# Editing a minibinder against MraZ

A phenylalanine right after the opening methionine marks this site on MraZ, a transcriptional regulator from a Chloroflexota bacterium. Around it lie a cysteine-bearing strand, several acidic side chains and a hydrophobic stretch near the chain's end.

Target sequence: MFGTVRAKLDSNGRLAMPLKHLQEFNSDSGTGTGHGILVISEDGCIEVFSKGKFGAESQRNFPNIEGSRDGEVRERRRGLLGNAYGVDIDERGRFSIPIKYREYANLSSGSVILSACGDYIEIWAPARCPKILLDFLPDERSR

Starting binder, a helical protein of 63 residues: SMIEAVLKDEKEFEKLSKEEAFELIRAAVKNPDVSKKDILYLFELYYRRFGRHSYRELIRRLN

Co-folded model of the target and the binder:
Amino acid sequence: MFGTVRAKLDSNGRLAMPLKHLQEFNSDSGTGTGHGILVISEDGCIEVFSKGKFGAESQRNFPNIEGSRDGEVRERRRGLLGNAYGVDIDERGRFSIPIKYREYANLSSGSVILSACGDYIEIWAPARCPKILLDFLPDERSR
Amino acid sequence: SMIEAVLKDEKEFEKLSKEEAFELIRAAVKNPDVSKKDILYLFELYYRRFGRHSYRELIRRLN
Repeated sequence: MFGTVRAKLDSNGRLAMPLKHLQEFNSDSGTGTGHGILVISEDGCIEVFSKGKFGAESQRNFPNIEGSRDGEVRERRRGLLGNAYGVDIDERGRFSIPIKYREYANLSSGSVILSACGDYIEIWAPARCPKILLDFLPDERSR
Repeated sequence: SMIEAVLKDEKEFEKLSKEEAFELIRAAVKNPDVSKKDILYLFELYYRRFGRHSYRELIRRLN
């Protein structure tokens, strides 16, 4: 999945992803409900993974070290697993972003940028969003 | 051109080094005849081949 659009974060911290990407997050229930994993990015955005993609990413980063109490191992796990937060995604692609995640990414109600990046979606405050993404999708809204 | 060859057959992209792929994409971004849809497709090819970290680096270098 790829593409960049503007989206609206409402006053309750809810956001809708593009419907064209919703299938990547669906369960096989057939009713369009889904699940996402929010992760804090070092670049100052929020990353949204499907359960499957998050599991693959976690396995790649922490093979055979689950349950370890080594401080360095725990810090690497925190860089992915410890900051992970599960959200339900409704049939219109809407999900809620917790206030601590919104504070981290400097998201306020109003305009935000969603950039779909292969296996995940990035949520950017407009002021933090890379300019190249803004320059290439000024007219790409929703479909 | 190489841009046209890659857009026609993505296997041509697989022949490029990471730096050659970056230069191809940079040239595509600057070319007014290359559509935004095709540029986004090149971003997708880059991500699929070189991964998430390299994709972030690409975007940063193009910024």

All structures and binding changes here are a computer model's predictions, not observations. Each variant is compared with the baseline, the best design so far. Edited residues belong to the binder, and the residues they touch belong to the target.

1. What happens with Tyr47 to His and Tyr55 to Asp? Both tyrosines rest on Phe2 and Cys117, and Tyr47 also lies along Gly118 to Tyr120, hydrogen bonding to Asp119. The variant scores far below the baseline. No reliable pose emerges, perhaps because a smaller ring and a carboxylate cover this largely nonpolar surface poorly.

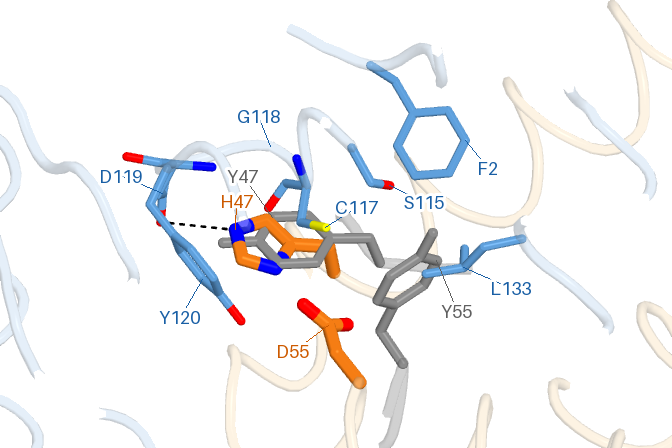
Tyr47 to His and Tyr55 to Asp near target Phe2 and Cys117, with old side chains gray, new ones orange and target residues blue. Throughout, dashed lines are the polar contacts of just the one model drawn; the text counts only contacts that most of the models share.

2. How do Leu40 to Gln and Ile59 to Val fare? Leu40 has no regular partner, while Ile59 touches Pro130, Ile132 and Leu133. The variant is predicted to bind better and becomes the baseline. Gln40 reaches Phe136, Val59 keeps Pro130 and Leu133, and binder Phe43 picks up Ile132. Binder Lys36 trades Phe136 for a salt bridge with Asp135. The gain may reflect this repacking, though neither edit is tested alone.

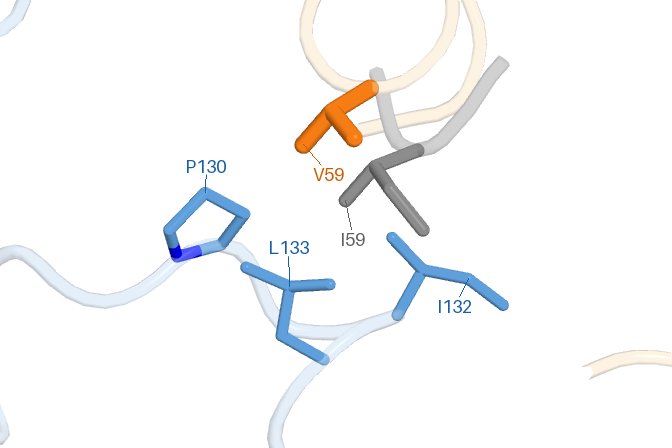
Ile59 to Val beside target Pro130, Ile132 and Leu133.

3. What about Gln40 to Asn with Glu44 to Lys? Gln40 lies against Phe136, and Glu44 against Phe2. The pair is predicted to be harmful. Both replacements keep those partners, but binder Lys36 loses its bridge to Asp135. The local contacts offer little explanation.

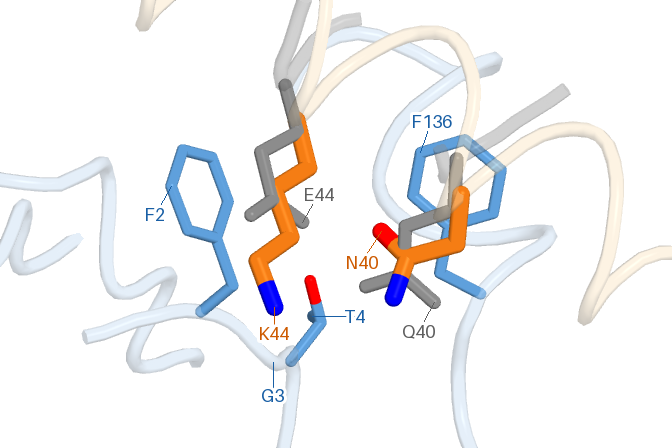
Gln40 to Asn and Glu44 to Lys near target Phe2 and Phe136.

4. What follows from Tyr47 to Val and Arg56 to Val? Tyr47 covers Phe2 and Cys117 through Asp119, while Arg56 hydrogen bonds to Ser41 and pairs with Asp43 and Glu122. Predicted binding is far worse. The model cannot place the binder with confidence, plausibly because valine supplies neither the ring's breadth nor the arginine's charge.

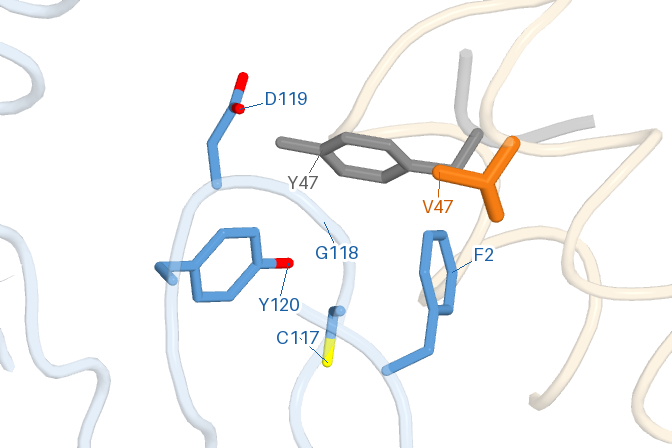
Tyr47 to Val beside target Phe2 and Cys117 through Tyr120.

5. Where do Lys37 to Tyr and Glu44 to Asp lead? Lys37 makes no lasting contact, and Glu44 leans on Phe2. This variant scores far above the baseline and replaces it. Tyr37 joins Asp44 and binder Gln40 around Phe2, which binder Tyr47 leaves, and Asp44 hydrogen bonds to the Gly118 backbone. Binder Lys36 switches to the Asp135 backbone and regains Phe136. The added ring and the shorter acid's bond may both contribute.

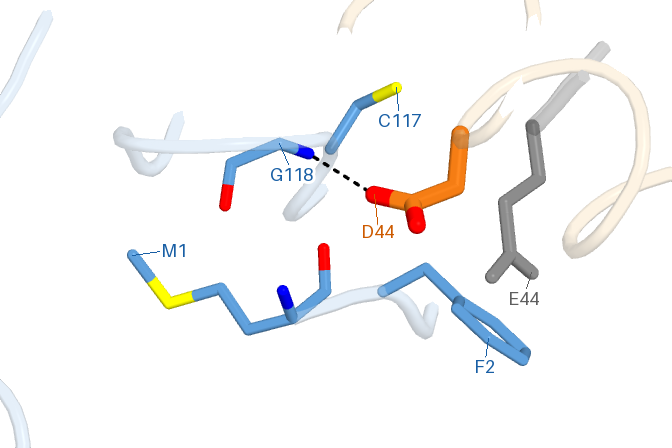
Glu44 to Asp near target Phe2 and Gly118.

6. How does the binder take Tyr47 to Gln and Asn63 to Ile? Tyr47 spans Cys117 through Tyr120, and Asn63 touches Pro130 and bonds to the Lys131 backbone. The edits are predicted to be very harmful. Gln47 bonds to the Asp119 backbone but misses Gly118, Ile63 only grazes Pro130, and binder Val59 loses Leu133. New contacts elsewhere apparently cannot replace the ring and the terminal hydrogen bond.

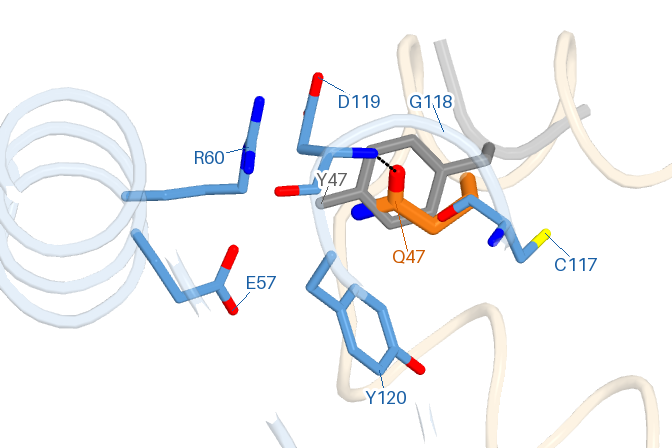
Tyr47 to Gln beside target Cys117 through Tyr120.

7. What comes of Arg52 to His and Arg56 to Lys? Arg52 forms salt bridges with Glu47 and Glu57 and touches Phe49 and Tyr120, while Arg56 pairs with Asp43 and Glu122. The variant is predicted to bind better, so both edits carry forward. His52 hydrogen bonds to Glu47 and sits against Glu57 and Tyr120, and Lys56 adds Glu47 to its acidic partners. The smaller pair may share this acidic patch more comfortably.

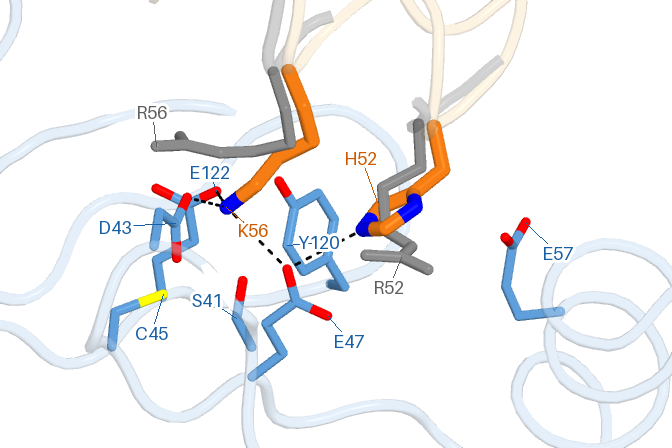
Arg52 to His and Arg56 to Lys near target Asp43, Glu47, Glu57 and Glu122.

8. What is the effect of Lys56 to Ser with Leu62 to Met? Lys56 bridges Asp43, Glu47 and Glu122, whereas Leu62 has no consistent partner. The result scores far below the baseline. Met62 finds Ile132, but Ser56 merely brushes Asp43 and Tyr120. Binder Arg60 picks up Asp43, yet losing the charge amid the acids is the likely cost.

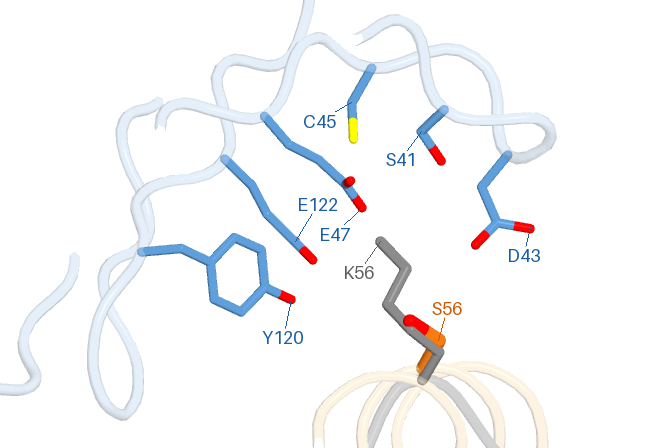
Lys56 to Ser near target Asp43, Glu47 and Glu122.

9. What about Tyr47 to Leu and Tyr55 to Trp? Both tyrosines touch Cys117 and Tyr120, with Tyr47 also covering Gly118 and Asp119. Binding is predicted to be much worse. Both replacements meet Phe2 and lose Tyr120, while binder Tyr37 comes off Phe2. Hydrophobic side chains alone seem insufficient when their shapes disturb the packing.

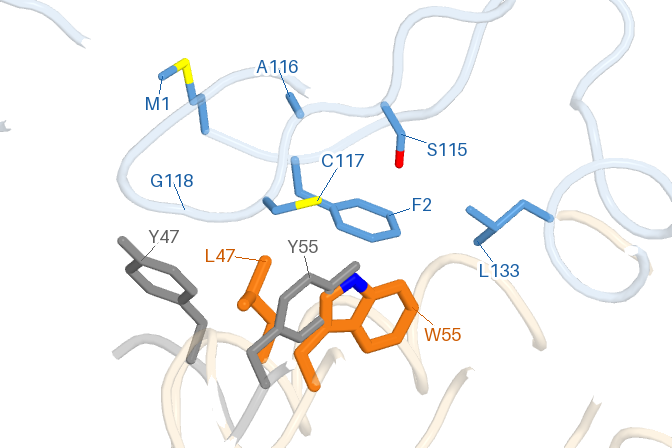
Tyr47 to Leu and Tyr55 to Trp near target Phe2, Cys117 and Leu133.

10. How do Gln40 to Thr and Asp44 to Leu compare? In this baseline Gln40 touches Phe2 and Phe136 and hydrogen bonds to Thr4, while Asp44 touches Phe2 and bonds to the Gly118 backbone. The variant scores far lower. Thr40 keeps only Phe2, and Leu44 lies against Phe2 and Cys117. The missing hydrogen bonds probably matter, as may binder Tyr41 slipping off Phe2.

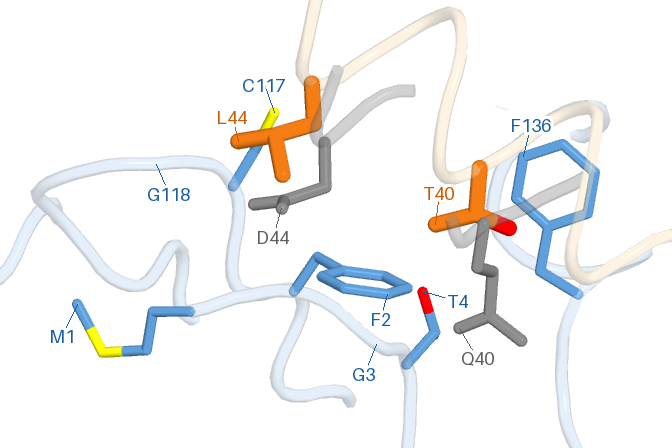
Gln40 to Thr and Asp44 to Leu near target Phe2, Thr4 and Gly118.

11. What do Tyr55 to Phe and Asn63 to Asp do? Tyr55 meets Cys117 and Tyr120, and Asn63 touches Pro130 and bonds to the backbones of Lys131 and Ile132. The pair is predicted to be strongly harmful. Phe55 loses Tyr120, Asp63 loses the Ile132 bond, and binder Gln40 releases Thr4. Even close chemical relatives may misalign the interface, though the contacts hardly explain so large a drop.

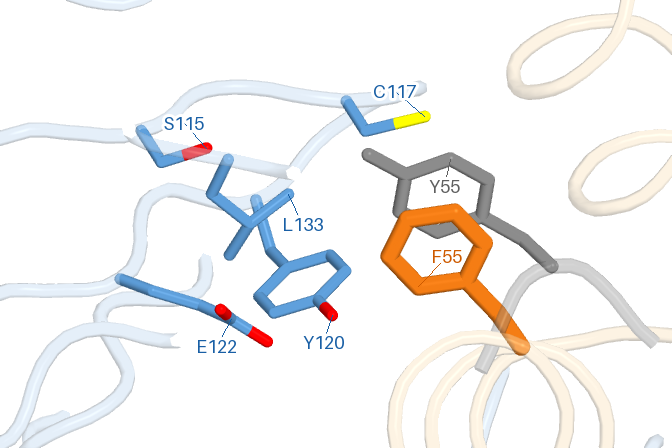
Tyr55 to Phe beside target Cys117 and Tyr120.

12. What if Gln40 to Leu and His52 to Arg restore the starting residues? Gln40 bonds to Thr4 and touches Phe2 and Phe136, while His52 bonds to Glu47. The variant is predicted to bind far worse. Arg52 forms salt bridges with Glu47 and Glu57, but Leu40 cannot bond to Thr4, and binder Asp44 loses its bond to Gly118. Extra charge pairing apparently does not offset these losses.

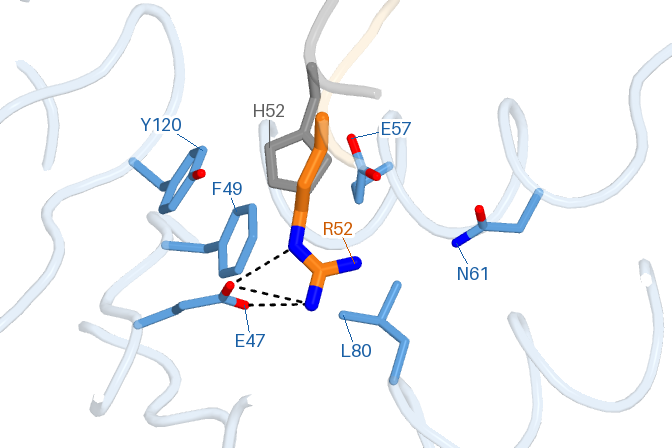
His52 to Arg near target Glu47, Glu57 and Tyr120.

13. How about Gln40 to Thr with His52 to Glu? Gln40 reaches Phe2, Thr4 and Phe136, and His52 sits by Glu47, Glu57 and Tyr120. This scores far below the baseline. No dependable pose is found. Glu52 would probably repel the target's glutamates, and threonine may again be too short at position 40.

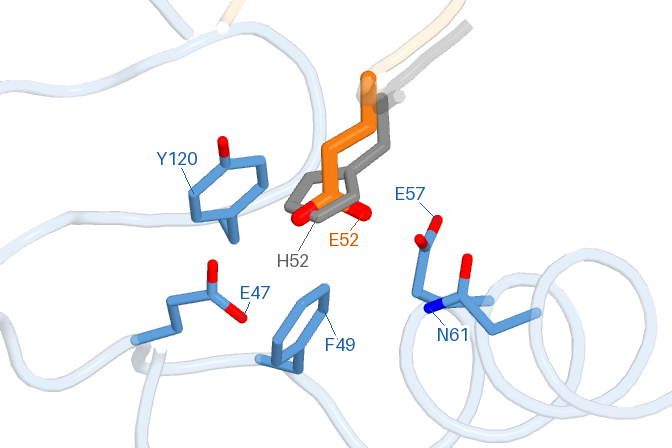
His52 to Glu near target Glu47 and Glu57.

14. What results from Tyr47 to His and Tyr55 to Gly? The tyrosines together cover Cys117 through Tyr120. The prediction is for much worse binding. His47 keeps most of its partners but loses Asp119, Gly55 makes no sustained contact, and binder Lys56 loses Glu122. Glycine likely leaves a gap and may also loosen the helix.

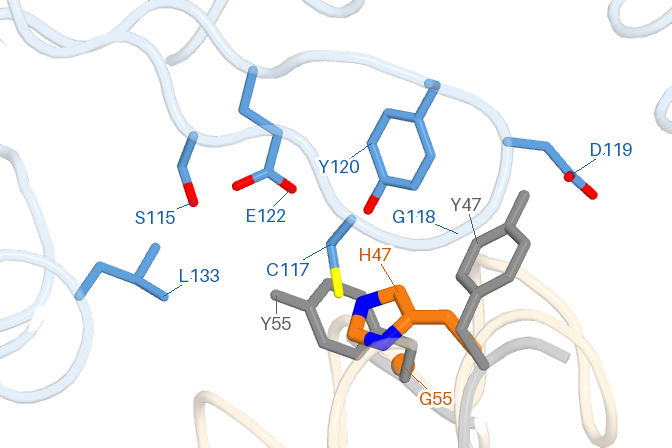
Tyr47 to His and Tyr55 to Gly near target Cys117 and Tyr120.

15. How do Lys36 to Glu and Tyr47 to Asn turn out? Lys36 lies on Asp135 and Phe136 and bonds to the backbones of Asp135 and Leu137, while Tyr47 covers Cys117 through Tyr120. The edits are predicted to do great harm. The binder's placement becomes uncertain. Glutamate cannot donate lysine's hydrogen bonds and may repel Asp135, while asparagine offers little packing surface.

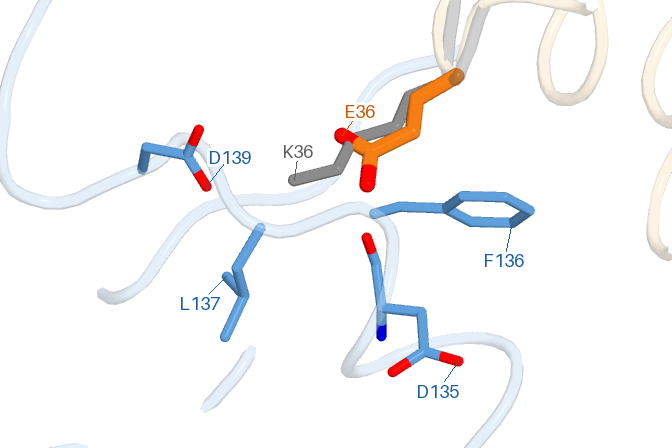
Lys36 to Glu, laid onto the baseline's pose, near target Asp135, Phe136 and Leu137.

16. What happens with Tyr47 to Leu and Leu62 to Glu? Tyr47 rests along Cys117 through Tyr120, and Leu62 has no stable target contact. The variant falls far below the baseline's score. It has no trustworthy pose. The lost ring is the likelier cause, although a charge at position 62 could also disturb the binder.

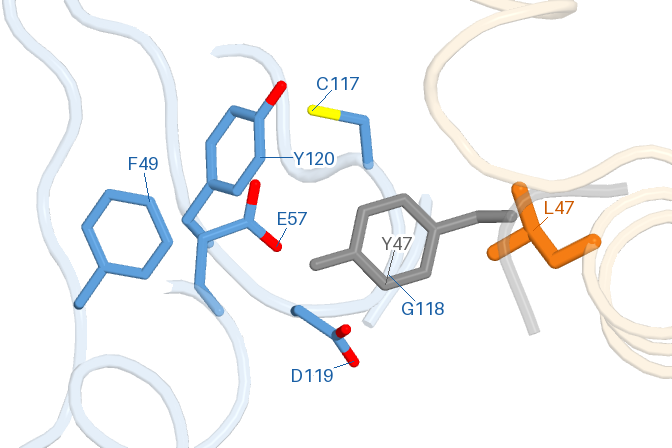
Tyr47 to Leu beside target Cys117 through Tyr120.

17. What comes of Phe43 to His and Val59 to Ala? Phe43 presses against Ile132 and Phe136, and Val59 against Pro130 and Leu133. The variant is predicted to bind far worse. No convincing complex emerges, probably because a more polar ring and a smaller side chain leave this hydrophobic stretch poorly covered.

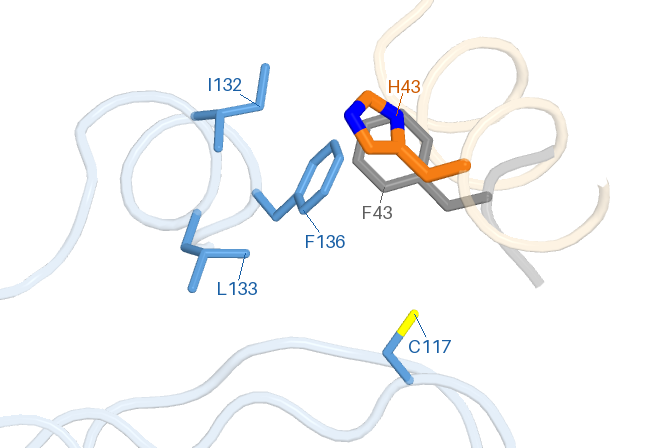
Phe43 to His near target Ile132 and Phe136.

The best design overall is variant 7, which scores far above the start and has a confidently predicted interface. It carries Lys37 to Tyr, Leu40 to Gln, Glu44 to Asp, Arg52 to His, Arg56 to Lys and Ile59 to Val.

Final sequence: SMIEAVLKDEKEFEKLSKEEAFELIRAAVKNPDVSKYDIQYLFDLYYRRFGHHSYKELVRRLN

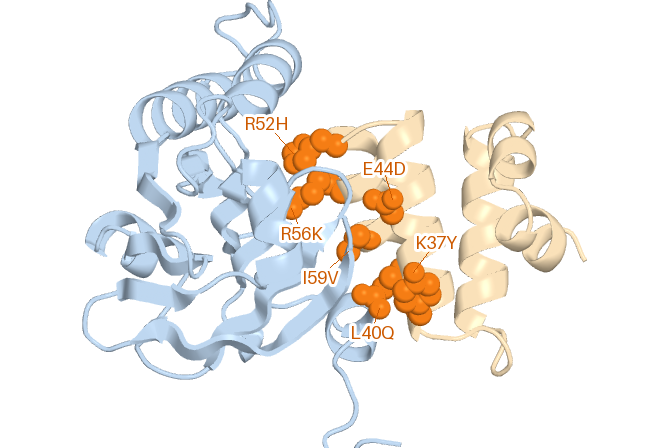
The final complex, with the target pale blue, the binder pale orange and side chains that differ from the start as orange spheres.

What does this target want from a binder? The edits come in pairs, so individual preferences are inferences. Around target Phe2, the predictions favor binder Tyr37 and Tyr41 for packing, with Gln40 and Asp44 adding hydrogen bonds to target Thr4 and Gly118. They favor tyrosines at binder positions 47 and 55 over target Cys117 and Tyr120, since every variant replacing either scores far lower. The target's acidic patch suits binder His52 and Lys56. Its stretch from Pro130 to Leu137 suits hydrophobic binder Phe43 and Val59, flanked by backbone hydrogen bonds from binder Lys36 and Asn63.

The predictions argue against acids at binder positions 36 and 52, short neutral side chains at 56, shortening Gln40, and replacing the central aromatic rings with small or polar groups.